Point mutations in a minibinder against a KaiC-like domain-containing protein

The target was a KaiC-like domain-containing protein from Thermococcaceae.

Target sequence: MLSLGIEAVDNALGGVREGSSILIHEQDPRSMGRELAFMFLKKKLQEDNLIGMFNLSYPLPTLFHLLMKRGVDAESYLRSKNLVIIDTFGSLYGHRVEMEGVQYLKGSLSPEVLSKKYADVVGAHKEEWARLGMFEGRELWGISMNINEYTKIFNESTVLSYFEVSAETRRRHRAYREYPTGTNIWVYVGGPDRVFASLYRRMDYVIRTQSERVGDAIKRYLCILKAPGLWQPITFEYSFGPDGVEFRRID

Starting minibinder sequence: HVDISDRPELRAYLRRSLEEKAEEFLVDDFRVTDADVDELADQVIDANLSNILILAAVRVTFSKLANMR

Co-folded model of the target and the binder:
């Protein structure tokens, strides 16, 4: 069982199963679910773990800026090989940065071939990690930010089909058969709801962040909607303080 | 999809797209001028960008305007 880096959530779940899939649905931007994902990335890198980051949303300089604002020197972790970035945004836009640890998808990025192209790049990188003995004593995490971008690039039915093809690729491809599978977090921002419903059925864990305005304040909530053995949702109120994020169970 | 041959429609789409990014990134005082929108529209038209490339151009422009570089 692996830690999500949030004691209250870990206590409620007993951690997450290694090799599982986790959806973080940021229902609205003020709920800051993406911030929790960045904090998770920071914590796991500081603990000397391995992260493959799938960048769909950010120009690479913007991503480095966002990470640096949170005290993550991404270039240092790319050099140490603890971090690999698969720059799907740069691949789609044709903007490439020559930098160690940043990977690009070659050729057509149609939904029919995309999952195999990801798996080929992942397999190549895992081969390097294995050669260097880097899996020893380390967790492997994948973080996709942010998968709702597919709904803007492709239509809804195409995205749903892509999820089916991706699941089959994960079952068959050598990247997931010959190396540690890794534990994967998919960040989904906003809607549409039909795509969320498909993701809900496919993912092992589903966490949703929400906010509400109460007077001049923003109250934030984290809801565990799905987990193995969960029979009813678990809700926390959370807030950002000087010493990090504080969670209080409220259900 | 947007019709890039219809400049008023393209401009409206680009402005709306930039403003949506400001909401997504919680940039409360985000301002985009007509000159900013016109420069981006010129880029889209001159390069005949596909929908995917328009989305990428919007994100690059947003990052510059929001001072996120």
């Amino acid at each position: 069982m692996l830690s999500l880096g949030i004691e209250a959530v870990d206590n409620a779940l007993g951690g997450v199963r290694e090799g599982s899939s986790i959806l973080i649905h940021e229902q609205d931007p003020r709920s800051m679910g993406r911030e929790l994902a960045f904090m998770f990335l920071k914590k796991k890198l500081q603990e000397d773990n391995l992260i493959g980051m799938f960048n769909l949303s950010y120009p690479l300089p913007t991503l480095f800026h966002l990470l640096m604002k949170r005290g993550v020197d991404a270039e240092s972790y790319l050099r140490s090989k603890n971090l690999v970035i698969i720059d799907t945004f740069g691949s789609l836009y044709g903007h490439r940065v020559e930098m160690e640890g940043v990977q690009y998808l070659k050729g057509s990025l149609s939904p029919e071939v995309l999952s195999k192209k990801y798996a080929d790049v992942v397999g190549a990188h895992k081969e390097e990690w294995a050669r260097l003995g880097m899996f020893e004593g380390r967790e492997l995490w994948g973080i996709s930010m942010n998968i709702n971008e597919y709904t803007k690039i492709f239509n809804e039915s195409t995205v749903l089909s892509y999820f089916e093809v991706s699941a089959e690729t994960r079952r068959r491809h050598r990247a997931y058969r010959e190396y540690p599978t890794g534990t994967n977090i998919w960040v989904y921002v906003g809607g549409p709801d039909r795509v969320f419903a498909s993701l809900y059925r496919r993912m092992d864990y589903v966490i949703r962040t929400q906010s509400e305005r109460v007077g001049d304040a923003i109250k934030r909530y984290l809801c565990i909607l799905k987990a193995p053995g969960l029979w009813q949702p678990i809700t926390f109120e959370y807030s950002f303080g000087p010493d990090g994020v504080e969670f209080r169970r409220i259900d | 999809h947007v019709d890039i041959s219809d400049r008023p429609e393209l401009r409206a789409y680009l402005r709306r797209s930039l403003e949506e990014k400001a909401e997504e990134f919680l940039v409360d005082d985000f301002r985009v001028t007509d000159a900013d929108v016109d420069e981006l529209a010129d880029q889209v038209i001159d390069a005949n960008l596909s929908n995917i490339l328009i989305l990428a151009a919007v994100r690059v422009t947003f990052s510059k305007l929001a001072n996120m570089r």

All structures and effects on binding described here were predicted by a model, and none was measured in the laboratory.

1. Phenylalanine in place of Leu26, in a binder loop, greatly reduced predicted binding relative to the starting design. The leucine had rested against the target's Pro29 and Arg30, whereas the mutant could not be placed on the target with confidence. A rigid aromatic ring may have been too bulky for this spot. The starting design remained the current lead.

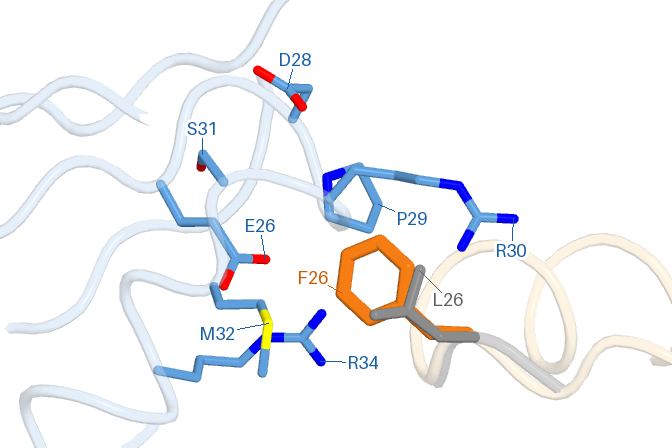
Phenylalanine (orange) in place of Leu26 (gray), laid onto the earlier pose, with target residues including Pro29 and Arg30 in blue. Dashes in these pictures mark polar contacts in a single prediction; a bond that most other predictions lack is treated as absent in the text.

2. With isoleucine in place of Leu55, in the binder's third helix, computed binding went up. The leucine had touched the target's Lys152, and the isoleucine reached Tyr93 as well. Elsewhere, the binder's Arg59 gained a hydrogen bond to the backbone of target Ser57, and the backbone of binder Met68 gained one to target Thr62. Binder Ile52 moved from target Leu92 to Tyr93, while binder Gln43 lost its hydrogen bond to Tyr93 and binder Ala56 lost contact with target Phe89. These scattered changes suggested that the helix had settled differently. The design became the current lead.

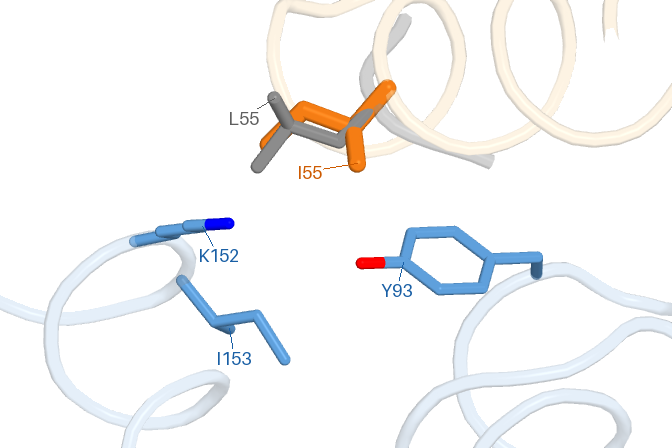
Isoleucine in place of Leu55, with target Tyr93, Lys152 and Ile153.

3. Glutamate in place of Arg69, the binder's last residue, was computed to be favorable. The arginine had only grazed the target's Pro61 and His65, and the glutamate merely brushed His65, so direct contacts did not explain the gain. The charge reversal may have acted at longer range. The mutation was carried forward.

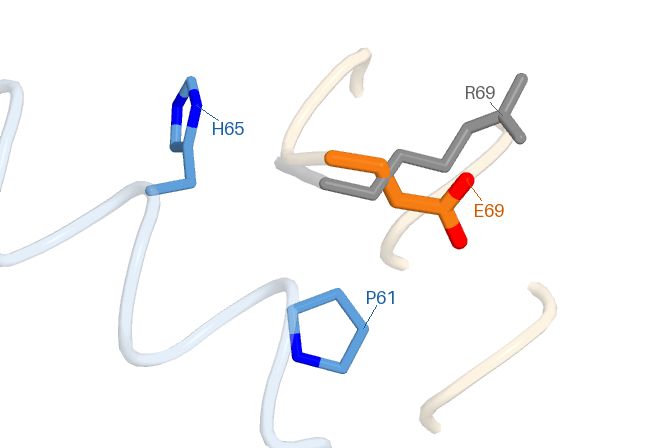
Glutamate in place of Arg69, with target Pro61 and His65.

4. Alanine in place of Leu53, in the third helix, left predicted binding about unchanged. The leucine had lain against the target's Tyr93, but the alanine made no consistent contact, and a salt bridge between binder Asp28 and target Arg30 also disappeared. Neither interaction seemed essential, perhaps in the first case because other binder residues still covered Tyr93. The current lead kept Leu53.

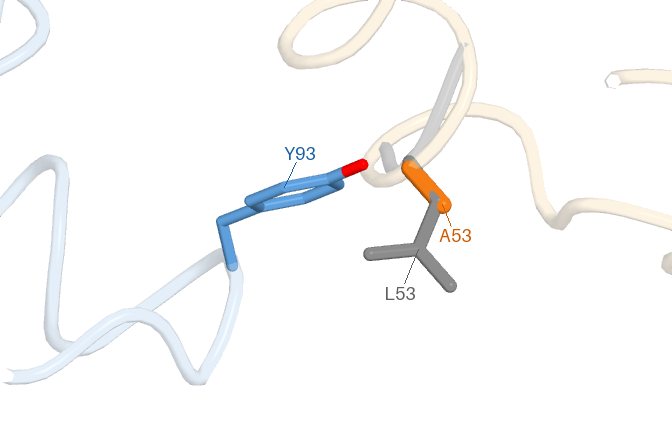
Alanine in place of Leu53, with target Tyr93.

5. The design with glycine in place of Ala56, also in the third helix, was far inferior by the score. The alanine's methyl group had packed against the target's Tyr93, and without it no reliable arrangement of the complex emerged. Glycine removes nonpolar surface and can loosen a helix, either of which might have mattered in this particular sequence. The current lead stood.

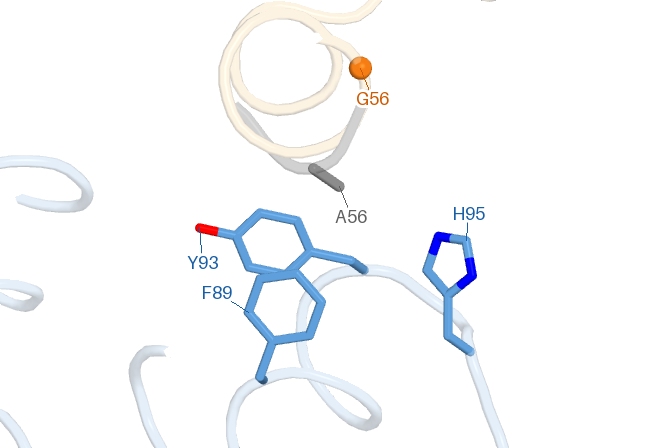
Glycine in place of Ala56, laid onto the earlier pose, with target Phe89, Tyr93 and His95.

6. Methionine in place of Ile55 was predicted to be harmless, though it offered no advantage. Both side chains leaned on the target's Lys152, whose long aliphatic stem suits a nonpolar partner. The hydrogen bond from binder Arg59 to target Ser57 was lost at no evident cost. Since unbranched methionine did about as well, branching near the backbone was unlikely to be the whole reason for isoleucine's edge over leucine. Ile55 was retained.

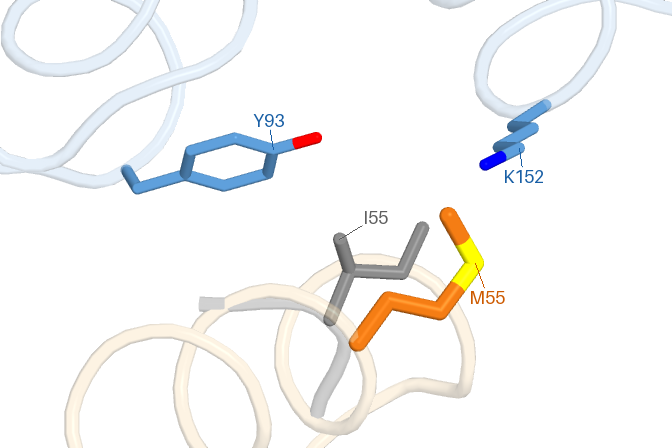
Methionine in place of Ile55, with target Tyr93 and Lys152.

7. Histidine in place of Ser63, late in the third helix, sent computed binding sharply down. The serine had formed a hydrogen bond with the target's Thr62, and the mutant's position on the target was uncertain. A small hydroxyl group probably fitted this close approach between two helices, where an imidazole ring lacked room. The mutation was dropped.

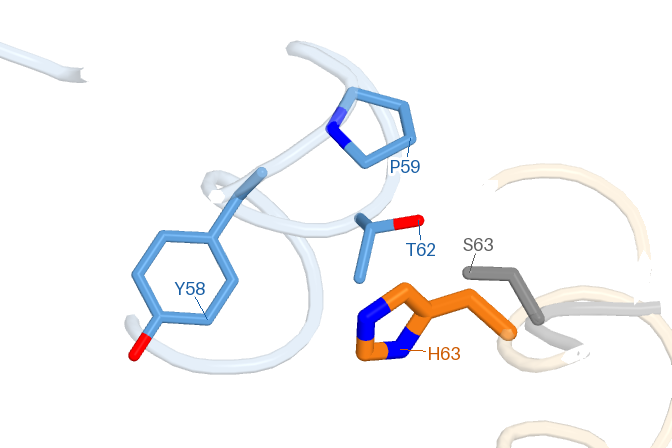
Histidine in place of Ser63, with target Tyr58, Pro59 and Thr62.

8. Isoleucine in place of Glu24, in the binder's first helix, was computed to be highly unfavorable. The glutamate had held the target's Arg34 through a salt bridge, a backbone hydrogen bond and side-chain packing, despite lying near the like charge of target Glu149. The isoleucine design gave no trustworthy model of the complex. Losing the charge pair apparently outweighed any relief from repulsion, and the current lead kept Glu24.

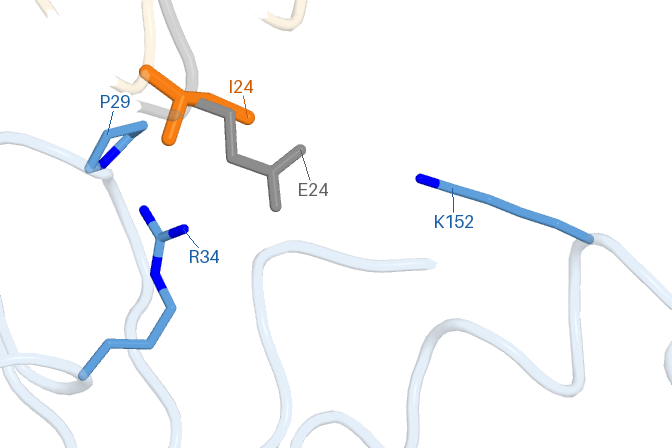
Isoleucine in place of Glu24, laid onto the earlier pose, with target Pro29, Arg34 and Lys152.

9. With glycine in place of Asn67, in the binder's terminal loop, predicted binding was essentially unchanged. Each residue made only glancing contact with the target's His65, so the amide side chain presumably contributed little to the interface. The mutation was not adopted.

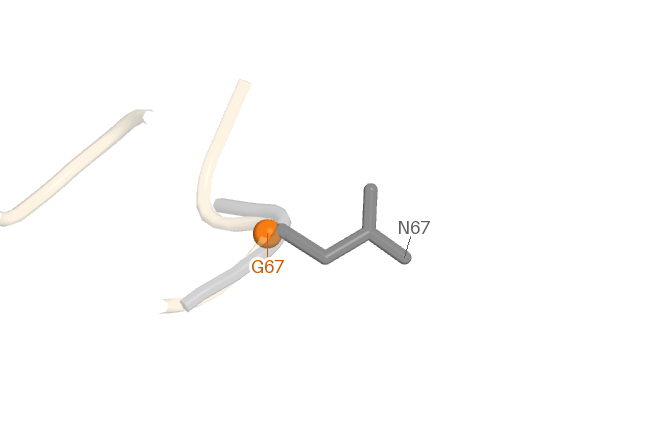
Glycine in place of Asn67, with no target residue near enough to be drawn.

10. The design with tyrosine in place of Leu53 was about level with the current lead by the score. The new ring met the target's Tyr93, as the leucine had. Alanine, leucine and tyrosine thus fared alike, which suggested a peripheral position with room for a large side chain but little reward for one. Leu53 again stayed.

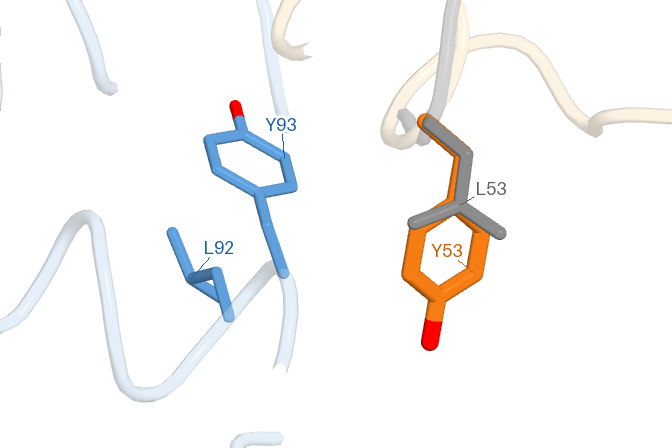
Tyrosine in place of Leu53, with target Leu92 and Tyr93.

11. Glutamine in place of Ala56 was predicted to be very harmful. The alanine had touched only the target's Tyr93, whereas the glutamine lay against both Phe89 and Tyr93 and formed a hydrogen bond to the Tyr93 backbone. These added contacts did not account for the result. One possibility was that fitting a long polar side chain among aromatic rings cost more than the hydrogen bond returned. The mutation was discarded.

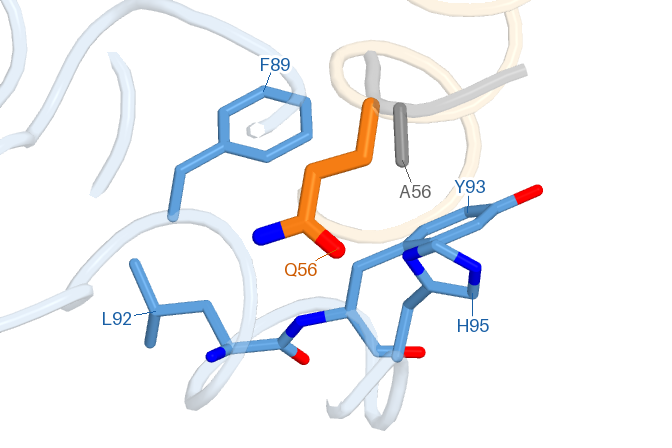
Glutamine in place of Ala56, with target Phe89, Leu92, Tyr93 and His95.

12. Glutamate in place of Phe25, in the first helix, improved predicted binding. The phenylalanine had packed against the target's Tyr58, and the glutamate instead formed a salt bridge with target Arg34, already the partner of binder Glu24. The binder's Lys21 no longer sat near the like charge of target Lys152, and binder Met68 gained packing against target Thr62 and Leu66. A second carboxylate beside Arg34 appeared to be worth more than the aromatic contact, although the other shifts may have contributed. This design became the current lead.

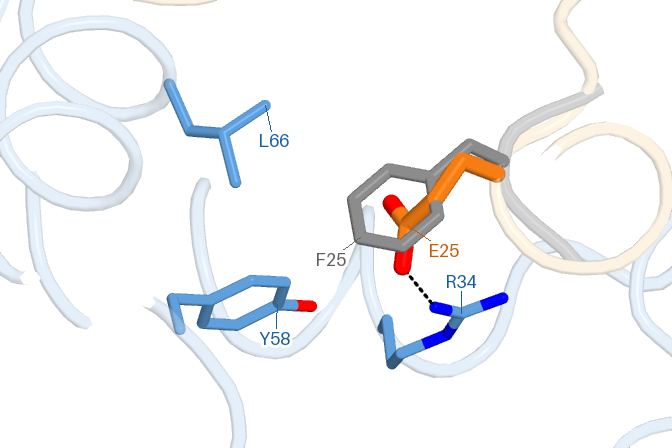
Glutamate in place of Phe25, with target Arg34, Tyr58 and Leu66.

13. With leucine in place of Arg59, in the third helix, computed binding went down. The arginine had formed a salt bridge with the target's Glu149, hydrogen-bonded to the Ser57 backbone and lain along Pro59 and Phe89, though close to the positive Lys152. Leucine offered only packing, against Ser57 and Phe89. Binder Val60 also lost contact with target Pro59, and new packing of binder Glu24 on target Val189 and binder Ile55 on target Lys152 did not compensate. The site seemed to suit arginine's combination of a nonpolar stem and a charged tip, and Arg59 was kept.

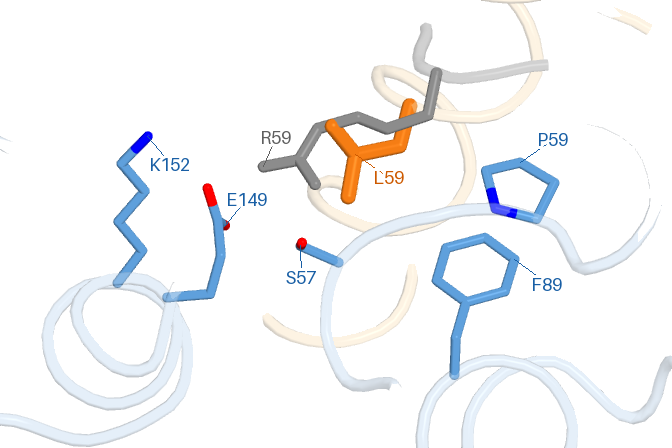
Leucine in place of Arg59, with target Ser57, Pro59, Phe89, Glu149 and Lys152.

14. Glycine in place of Ala56, now in a binder carrying Glu25, was computed to be favorable. The alanine's packing on target Tyr93 gave way to faint contact with Phe89 and Tyr93, while binder Ile55 gained contact with target Lys152 and binder Val60 with target His95. Removing the methyl group may have let the helix sit closer, consistent with the poor result for glutamine. Yet the same mutation had been strongly unfavorable in design 5, which differed only in having Phe25. Its effect therefore depended on position 25, perhaps because the added salt bridge steadied the complex enough to tolerate glycine. The mutation was carried forward.

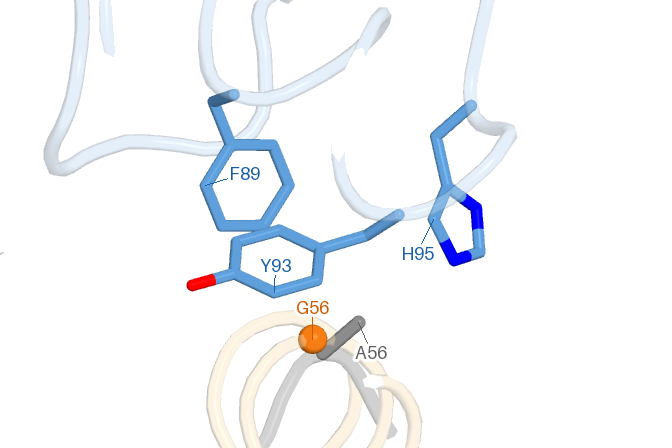
Glycine in place of Ala56, with target Phe89, Tyr93 and His95.

15. Isoleucine in place of Leu26 was predicted to be neutral. It rested on the target's Pro29 and Arg30, just as the leucine had. Together with the phenylalanine result, this suggested that the site accepted aliphatic side chains of similar size more readily than a larger ring. The current lead kept Leu26.

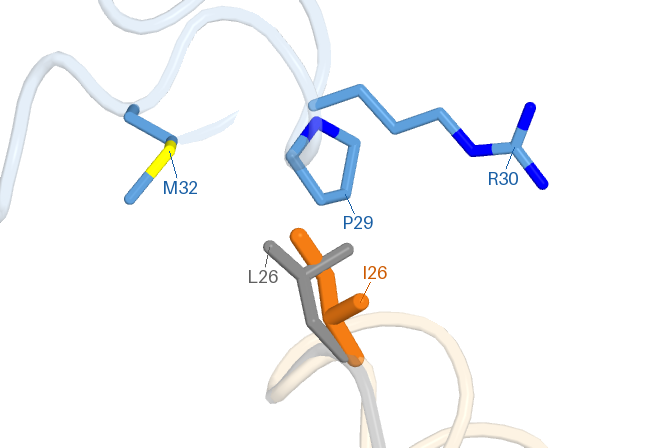
Isoleucine in place of Leu26, with target Pro29, Arg30 and Met32.

Design 14 was the best overall, carrying glutamate in place of Phe25, isoleucine in place of Leu55, glycine in place of Ala56 and glutamate in place of Arg69. It was far superior to the starting design by the score, and its interface was predicted with confidence.

Final sequence: HVDISDRPELRAYLRRSLEEKAEEELVDDFRVTDADVDELADQVIDANLSNILIIGAVRVTFSKLANME

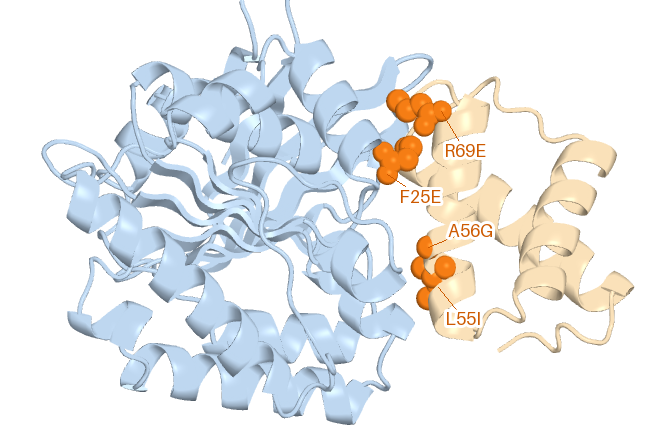
The whole final complex, with the target in pale blue, the binder in pale orange and the side chains that differ from the start as orange spheres.

The predictions favored a binder that met the target's arginines with acidic residues: Glu24 and Glu25 paired with Arg34, and Asp28, apparently less important, with Arg30. Between them, binder position 26 suited leucine or isoleucine against target Pro29 and Arg30. Along the third helix, they favored isoleucine or methionine at 55 against target Lys152, arginine at 59 reaching across target Pro59 and Phe89 to Glu149, and a small hydrogen-bonding serine at 63 facing target Thr62. Position 56, opposite target Tyr93, did best when small, with glycine preferred to alanine only once Glu25 was present. The binder's Ile52, Val60 and Met68 supplied nonpolar packing but were never varied. Positions 53 and 67 tolerated the mutations tried, and glutamate was preferred to arginine at 69. The changes predicted to be worth avoiding were bulkier side chains at 26, 56 and 63, and nonpolar replacements for the charges at 24 and 59.